Nanobody design against a MarR family transcriptional regulator from Fannyhessea vaginae

The target, a MarR family transcriptional regulator from Fannyhessea vaginae: MCLVHVVRYVFEWEFVMADQDERESLLDAWISLTTIINNDRLVSVLPYNEAVVCRILLQHVDEDITATELCKIMNMQKSQMNHTLAAMEHKKLIIRKRCTSDKRCIFIRLNEAEMDVYNRQHAQVMHIVENLIATLGEEQTKQVIKLLRVLADTADKELGNHKD

The starting nanobody, numbered sequentially along its chain like the target: QVQLQESGGGLVQPGGSLRLSCAASGSLLSAFKGGWYRQTPGNQRELVATISTYGLTKYADSLKGRFTISRENAENTVYLQMNSLKPEDTAIYYCKYSTLNYYNRVIDYWGQGTQVTVSS

Computed backbone of the complex, before any changes:
Amino acid sequence: MCLVHVVRYVFEWEFVMADQDERESLLDAWISLTTIINNDRLVSVLPYNEAVVCRILLQHVDEDITATELCKIMNMQKSQMNHTLAAMEHKKLIIRKRCTSDKRCIFIRLNEAEMDVYNRQHAQVMHIVENLIATLGEEQTKQVIKLLRVLADTADKELGNHKD
Amino acid sequence: QVQLQESGGGLVQPGGSLRLSCAASGSLLSAFKGGWYRQTPGNQRELVATISTYGLTKYADSLKGRFTISRENAENTVYLQMNSLKPEDTAIYYCKYSTLNYYNRVIDYWGQGTQVTVSS
């Protein structure tokens, strides 16, 4: 290894250290958030994926939604989604409805009569969220929401967009 | 209080294009779905397109391919790109945002509307 390469690496390291320090700090913050507040620790009444499916269906109660669309929204493989939906159907959280125009198309509907399980899970999550809001204050909470949405949109674009 | 600000309407010739935008003010940052509807005099308001926070889009069948809905989640703004406009697209266009309240009930918020006129 020649002296020119060593000097060049040291010099590039100093410029990269300023920029790299911010990159490493962002990465560490991301890892810390997702590791400490992991999905299994956030939920206790329903598995995380089932709770998220319930929330998505609640937001789309006036629309027909397919398992394929849920896979796209949640970035899940079809086999994993089918397993999740089977478990939810066993718990009576969802209902399958056959499309009238296409017998091979099946819509997933929320079973609104059996929402007590989701509501209990949601209340537990809201208790955590309320404590976070209390720590941050109202104005910082608004800024965090905006920044998280920017990060999510940017990451989605950089990770190569979902195949449509 | 929540206010929705529509813009981008106006007069355009057949075959032309317009881009509508709808920006929410106040605390409507938690809206999970935005959309565009349109209405001609004497008729019911009809769906044009919706988009969820997750990017799931729905379109009225007759408009698919000519209109494109998109959103900028960071600014809570929904856009409608309208291409190949026809005289029958003349209408008042309304944006709608949907939120969940504390009791997990959907609450809809409507804009005041913006006129789109396509000359025959």
């Amino acid at each position: 290894m020649c002296l020119v390469h060593v000097v060049r690496y040291v010099f590039e390291w100093e410029f990269v250290m300023a920029d790299q320090d911010e990159r490493e700090s962002l990465l560490d913050a991301w890892i810390s958030l997702t590791t400490i507040i992991n999905n299994d620790r956030l939920v206790s009444v329903l598995p995380y994926n089932e709770a998220v499916v319930c929330r998505i269906l609640l937001q789309h109660v006036d629309e027909d939604i397919t398992a394929t669309e849920l896979c796209k929204i949640m970035n899940m493989q079809k086999s994993q989604m089918n397993h999740t939906l089977a478990a939810m159907e066993h718990k009576k959280l969802i209902i399958r409805k056959r499309c009238t125009s296409d017998k091979r198309c099946i819509f997933i509907r929320l079973n609104e009569a059996e929402m007590d399980v989701y509501n209990r899970q949601h209340a537990q999550v809201m208790h955590i969220v309320e404590n976070l809001i209390a720590t941050l204050g109202e104005e910082q909470t608004k800024q965090v929401i905006k920044l998280l949405r920017v990060l999510a949109d940017t990451a989605d674009k950089e990770l190569g967009n979902h195949k449509d | 209080q929540v206010q929705l600000q529509e813009s981008g309407g106006g007069l355009v010739q057949p075959g032309g294009s317009l881009r509508l935008s709808c920006a929410a003010s106040g605390s409507l940052l938690s809206a999970f779905k935005g959309g565009w509807y349109r209405q001609t005099p004497g008729n019911q308001r009809e769906l044009v397109a919706t988009i969820s926070t997750y990017g799931l889009t729905k379109y009225a069948d007759s408009l698919k391919g000519r209109f494109t809905i998109s959103r900028e989640n960071a600014e809570n703004t929904v856009y409608l790109q309208m291409n190949s406009l026809k005289p029958e697209d003349t209408a008042i266009y309304y944006c709608k945002y949907s939120t969940l309240n504390y009791y997990n009930r959907v609450i809809d918020y409507w804009g005041q509307g913006t006129q789109v006129t396509v000359s025959s």

Every structure and every statement about binding here comes from computation, not from experiment.

The first variant was L29F in CDR1, where the leucine's backbone hydrogen-bonded to target R149. The swap was predicted to be neutral, and the starting design remained the running best. Phenylalanine kept the hydrogen bond and also leaned against target I145. A backbone bond can survive a change of side chain, and the extra nonpolar contact apparently added little.

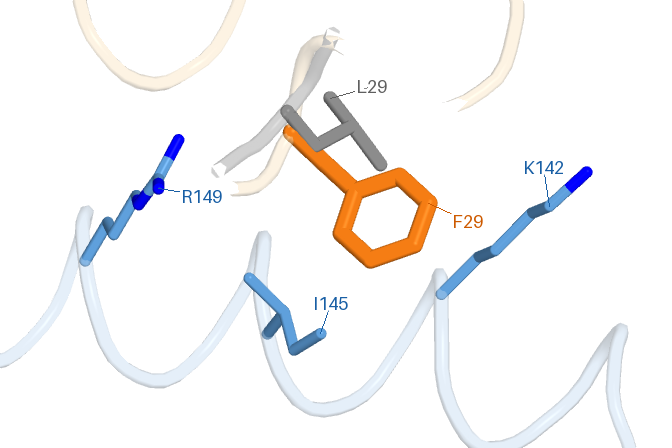
L29F beside target K142, I145 and R149, with the old side chain in gray, the new one in orange and target residues in blue. These views use one predicted model apiece and draw its polar contacts as dashes; a bond that most other predictions lack is treated as absent in the text.

F32L/N104L changed a CDR1 phenylalanine that rested on target Q59 and a CDR3 asparagine that touched target L58 and hydrogen-bonded to N119. Computed binding stayed about level, so neither swap was kept. L32 still met Q59, while L104 lost the hydrogen bond and lay against target L58, Y118 and H122. Added nonpolar contact may have offset the lost polar one.

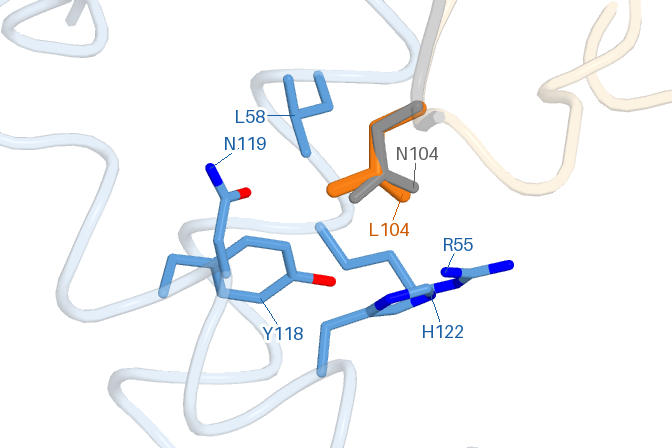
N104L with target R55, L58, Y118, N119 and H122.

Y54S/K58Y altered two CDR2 residues. The tyrosine had nestled against target I56, H60 and I73 and hydrogen-bonded to Q59, while the lysine only grazed target E63, D64 and E69. The pair was predicted to weaken binding greatly and was dropped. The nanobody could no longer be placed on the target with confidence, so there were no new contacts to interpret. Losing a broad aromatic surface and losing a positive charge near acidic residues are both plausible causes.

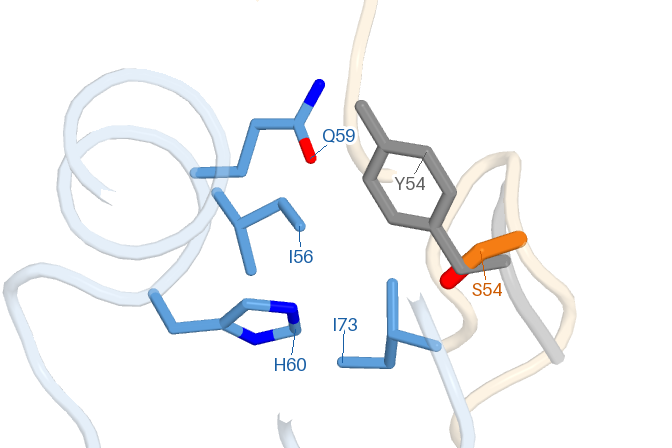
Y54S with target I56, Q59, H60 and I73.

K58R exchanged the same lysine, with its faint contact to the acidic patch, for arginine. Computed binding went up, and this variant became the running best. R58 formed salt bridges with target E63 and E69 and a hydrogen bond to the backbone of D64. Since the charge was unchanged, the gain probably came from geometry: arginine's longer reach and broad guanidinium group can engage the target's loop and the neighboring helix at once.

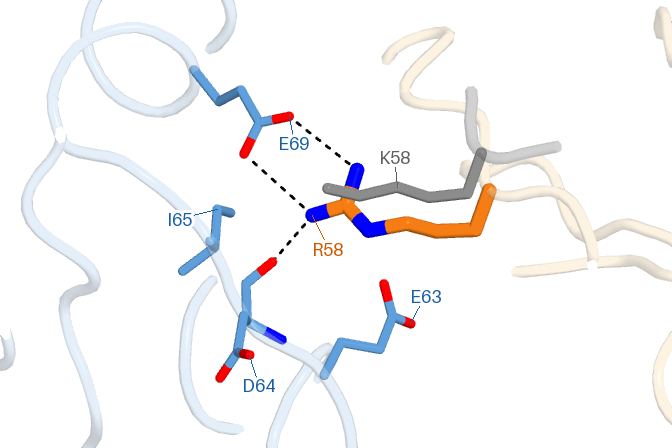
K58R with target E63, D64, I65 and E69.

On that background, S30Q/F32H replaced a CDR1 serine that brushed target R149 and the phenylalanine resting on target Q59. The predicted effect was positive, and both swaps joined R58 in the running best. Q30 made only glancing contact with target I145 and R149, but H32 stayed against Q59 and added a hydrogen bond to its backbone. Binder L100 also gained contact with target R55. Histidine offers a flat ring that can hydrogen-bond, which makes it the likelier contributor, although the swaps were made together.

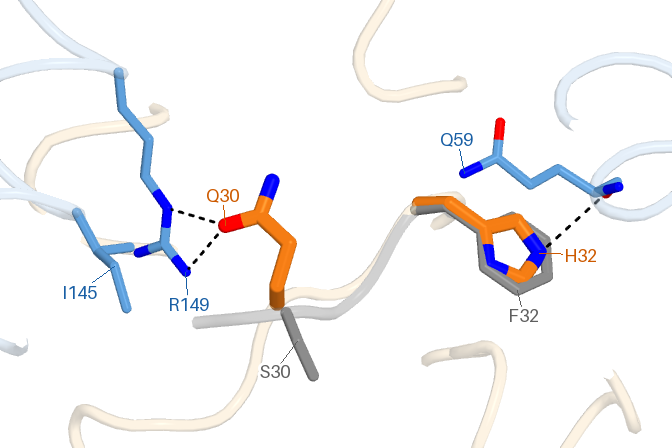
F32H and S30Q with target Q59, I145 and R149.

H32Q changed only that histidine, with its ring against target Q59 and its bond to the Q59 backbone. It was predicted to be deleterious, and histidine stayed. Glutamine still touched Q59 but did not make the hydrogen bond. Binder L29 also lost its backbone bond to target R149, although binder L56 picked up target I65. Polarity alone was evidently not enough at position 32, where the rigid ring may hold its hydrogen-bonding nitrogen in the necessary place.

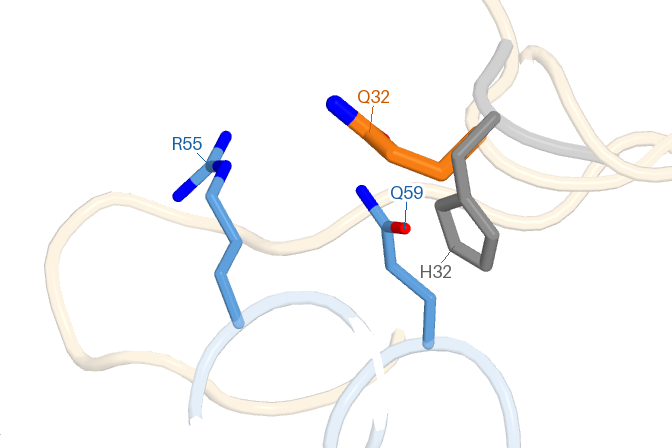
H32Q with target R55 and Q59.

Q30W/A31W put tryptophans at adjacent CDR1 positions, where the glutamine had skimmed target I145 and R149 and the alanine had no stable contact. This variant was predicted to strengthen binding and became the running best. W30 lay against R149, a pairing that generally suits an aromatic ring and an arginine, while W31 found no lasting partner. Elsewhere, binder R71 in the framework gained a salt bridge to target D153, and binder N104 a hydrogen bond to target R55. Binder E72 also came close to D153, a potentially repulsive approach. These scattered changes suggest a small adjustment of the whole pose, which could not be assigned to either tryptophan.

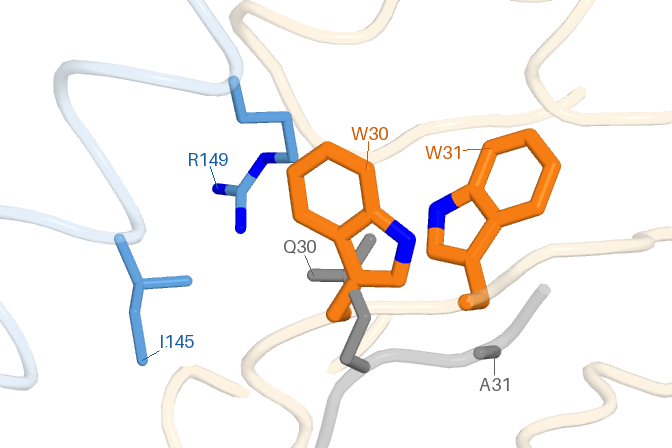
Q30W and A31W with target I145 and R149.

W30Q/T53I returned the tryptophan lying on target R149 to glutamine and replaced a CDR2 threonine that had no steady contact. Computed binding hardly moved, and the running best was unchanged. Q30 now lay against R149 as well, and I53 remained disengaged. The E72 approach to target D153 and the N104 bond to target R55 both disappeared, perhaps offsetting each other. With W31 present, tryptophan did not seem essential at position 30.

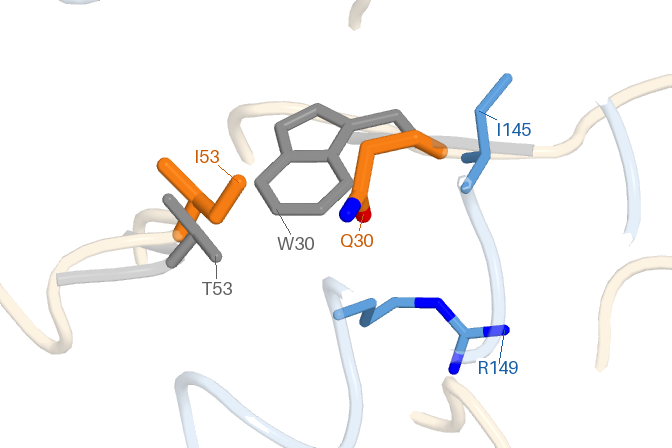
W30Q and T53I with target I145 and R149.

Y54V/R58K changed the tyrosine that spanned target I56, Q59, H60 and I73, together with the arginine that engaged target E63, D64 and E69. Computed binding went down sharply, and the variant was set aside. Valine reached only I73. Lysine kept the D64 backbone bond and the E69 salt bridge but lost E63. The E72 approach to target D153 and the N104 bond to target R55 were also gone. Lysine had already fared worse than arginine here, so it probably explains part of the fall. Still, both variants that shrank Y54 suffered heavily, which suggests that this surface needs a large side chain.

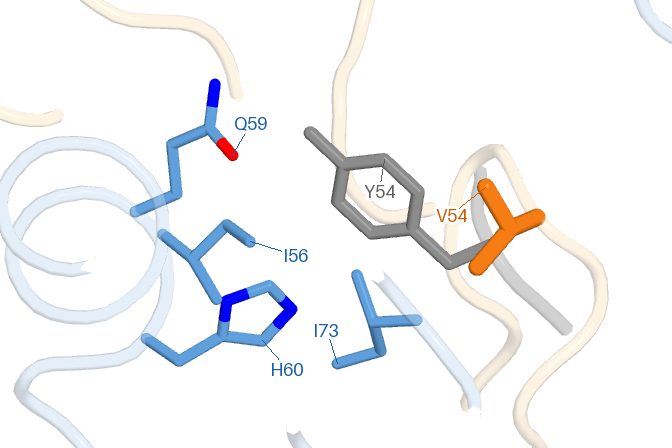
Y54V with target I56, Q59, H60 and I73.

S52D/L100S replaced a CDR2 serine that touched target H60 and a CDR3 leucine that sat against target R55, L58 and Q59. The predicted effect was negative, so neither swap was carried forward. D52 hydrogen-bonded to H60, but S100 had no stable contact. Binder H32 lost its bond to the target Q59 backbone, and binder K33 its salt bridge to target D62. Binder N73 traded a backbone bond with target R149 for a hydrogen bond with D153. Serine was probably too small and polar to cover the helix as leucine had, though adding a negative charge near the acidic loop may also have hurt.

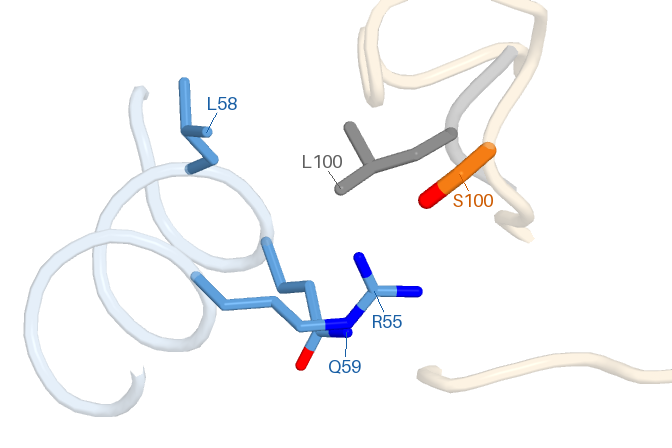
L100S with target R55, L58 and Q59.

In CDR2, L56M/R58L changed the leucine resting on target E69 and the arginine paired with target E63, D64 and E69. The variant was predicted to weaken binding and was not kept. Methionine touched both E69 and target I73, whereas L58 on the binder made no lasting contact. Binder S52 left target H60, and binder N73 again bonded to target D153. A nonpolar side chain cannot form salt bridges, so the loss of arginine is the likely cause, and any benefit from methionine was hidden.

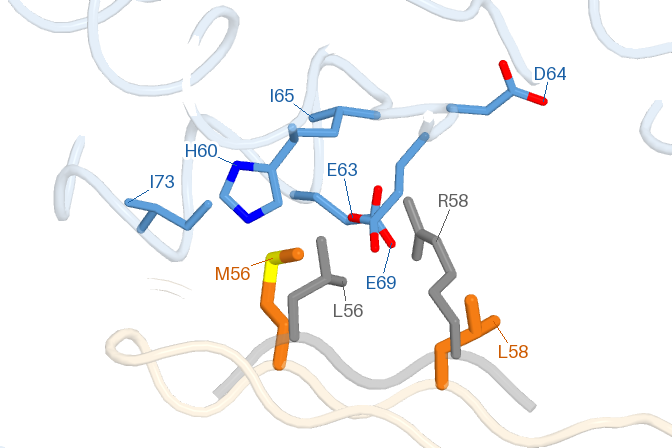
L56M and R58L with target H60, E63, D64, I65, E69 and I73.

W30Q/T99I paired the removal of the tryptophan on target R149 with a swap at a CDR3 threonine that lacked a steady partner. The combination was predicted to be neutral, and the running best stood. This time Q30 hydrogen-bonded to R149, while I99 made no stable contact. Binder E75 gained a salt bridge to target K146, binder N104 touched target Y118 but lost its bond to R55, and binder E72 moved away from target D153. R149 appeared to accept either a ring or an amide as its neighbor.

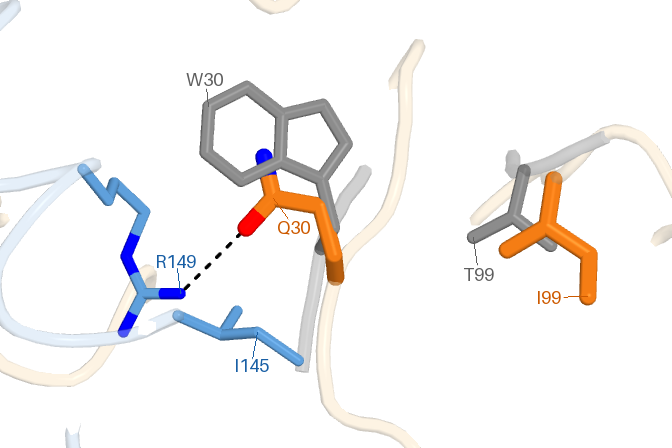
W30Q and T99I with target I145 and R149.

L28I/H32P changed a CDR1 leucine with no stable contact and the histidine bonded to the target Q59 backbone. Computed binding went down, and both swaps were discarded. I28 was equally disengaged, and proline touched Q59 without the hydrogen bond. The K33 salt bridge to target D62 and the N104 bond to target R55 were lost, while binder N73 gained a bond to target D153 and N104 met target Y118. Proline has no hydrogen-bond donor and restricts the backbone, so it probably accounts for more of the decline than the conservative swap at position 28.

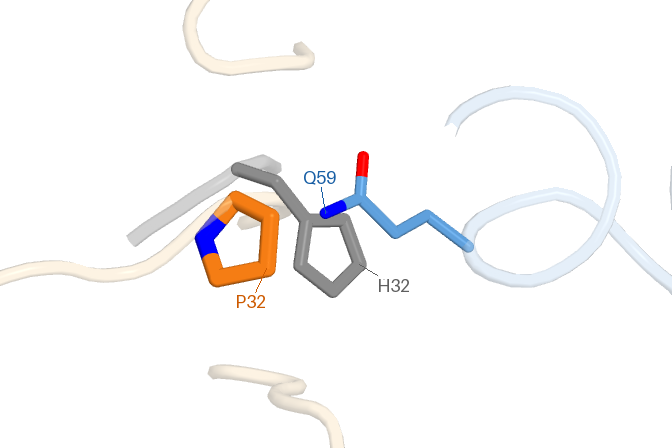
H32P with target Q59.

R105K replaced a CDR3 arginine that had no steady contact with the target. No appreciable change in binding was predicted, and arginine was retained. Lysine also found no partner, and binder N76 lost its contact with target R149. The same two side chains had differed clearly at position 58, presumably because acidic partners were within reach there.

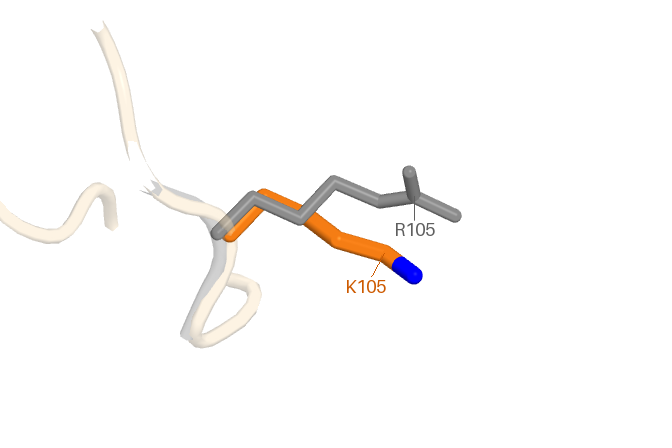
R105K, with no target residue near enough to be drawn.

W30G/H32F removed the CDR1 side chain lying on target R149 and restored phenylalanine in place of the histidine bonded to target Q59. This was predicted to be deleterious, and the running best held. Glycine scarcely reached R149, and F32 had no stable contact. Binder L29 lost its backbone bond to R149, and binder Y54 lost its bond to Q59 and its contact with target H60, while binder N73 bonded to target D153. Either swap could have loosened CDR1, with effects that seem to have spread to CDR2.

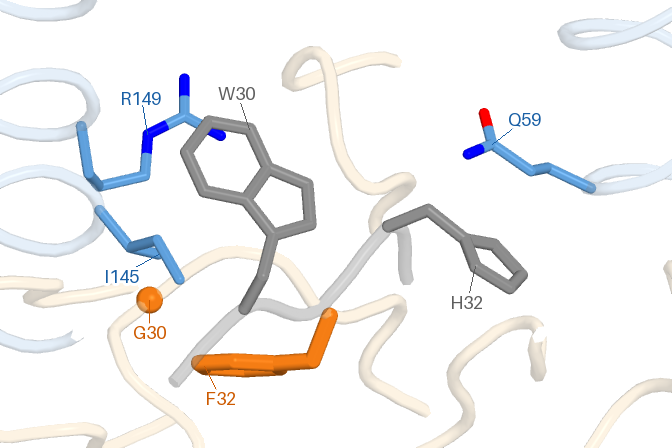
W30G and H32F with target Q59, I145 and R149.

The best design overall was the one reached with Q30W/A31W. It carried S30W/A31W/F32H/K58R relative to the start, had a confidently modelled interface and was predicted to bind far more strongly than the starting nanobody.

Its sequence: QVQLQESGGGLVQPGGSLRLSCAASGSLLWWHKGGWYRQTPGNQRELVATISTYGLTRYADSLKGRFTISRENAENTVYLQMNSLKPEDTAIYYCKYSTLNYYNRVIDYWGQGTQVTVSS

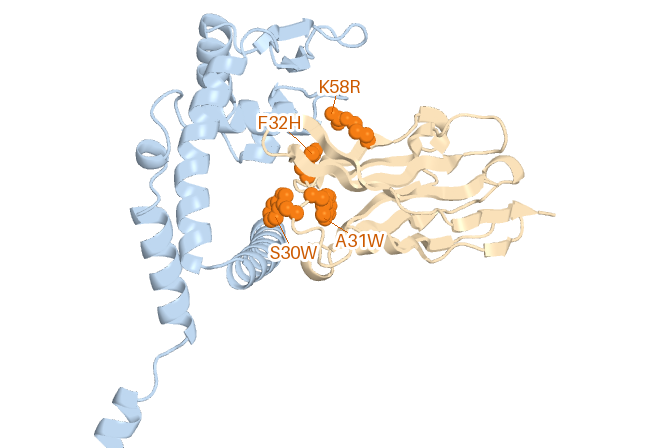
The final complex, with the target in pale blue, the binder in pale orange and the side chains that differ from the start as orange spheres.

For this target, the predictions favor arginine at binder position 58, facing the acidic patch of target E63, D64 and E69, with binder K33 pairing with target D62 and E63. They favor histidine at position 32 for its hydrogen bond to the target Q59 backbone. They also favor keeping the large aromatic Y54 against target I56, Q59, H60 and I73, and the nonpolar L100 against target R55, L58 and Q59, although those two positions were only ever changed alongside another. On the helix bearing target R149, the favored design used the backbone of binder L29, a substantial side chain at position 30 (tryptophan or glutamine) and framework residues, including R71 opposite target D153 and D156. W31 belonged to a favorable pair of swaps, but its contacts did not explain its role. Swaps at the non-contacting positions 53, 99 and 105 brought no evident gain. The predictions argue against small residues at 54 or 100, against giving up arginine at 58, and against replacing H32, even with another ring or another polar side chain.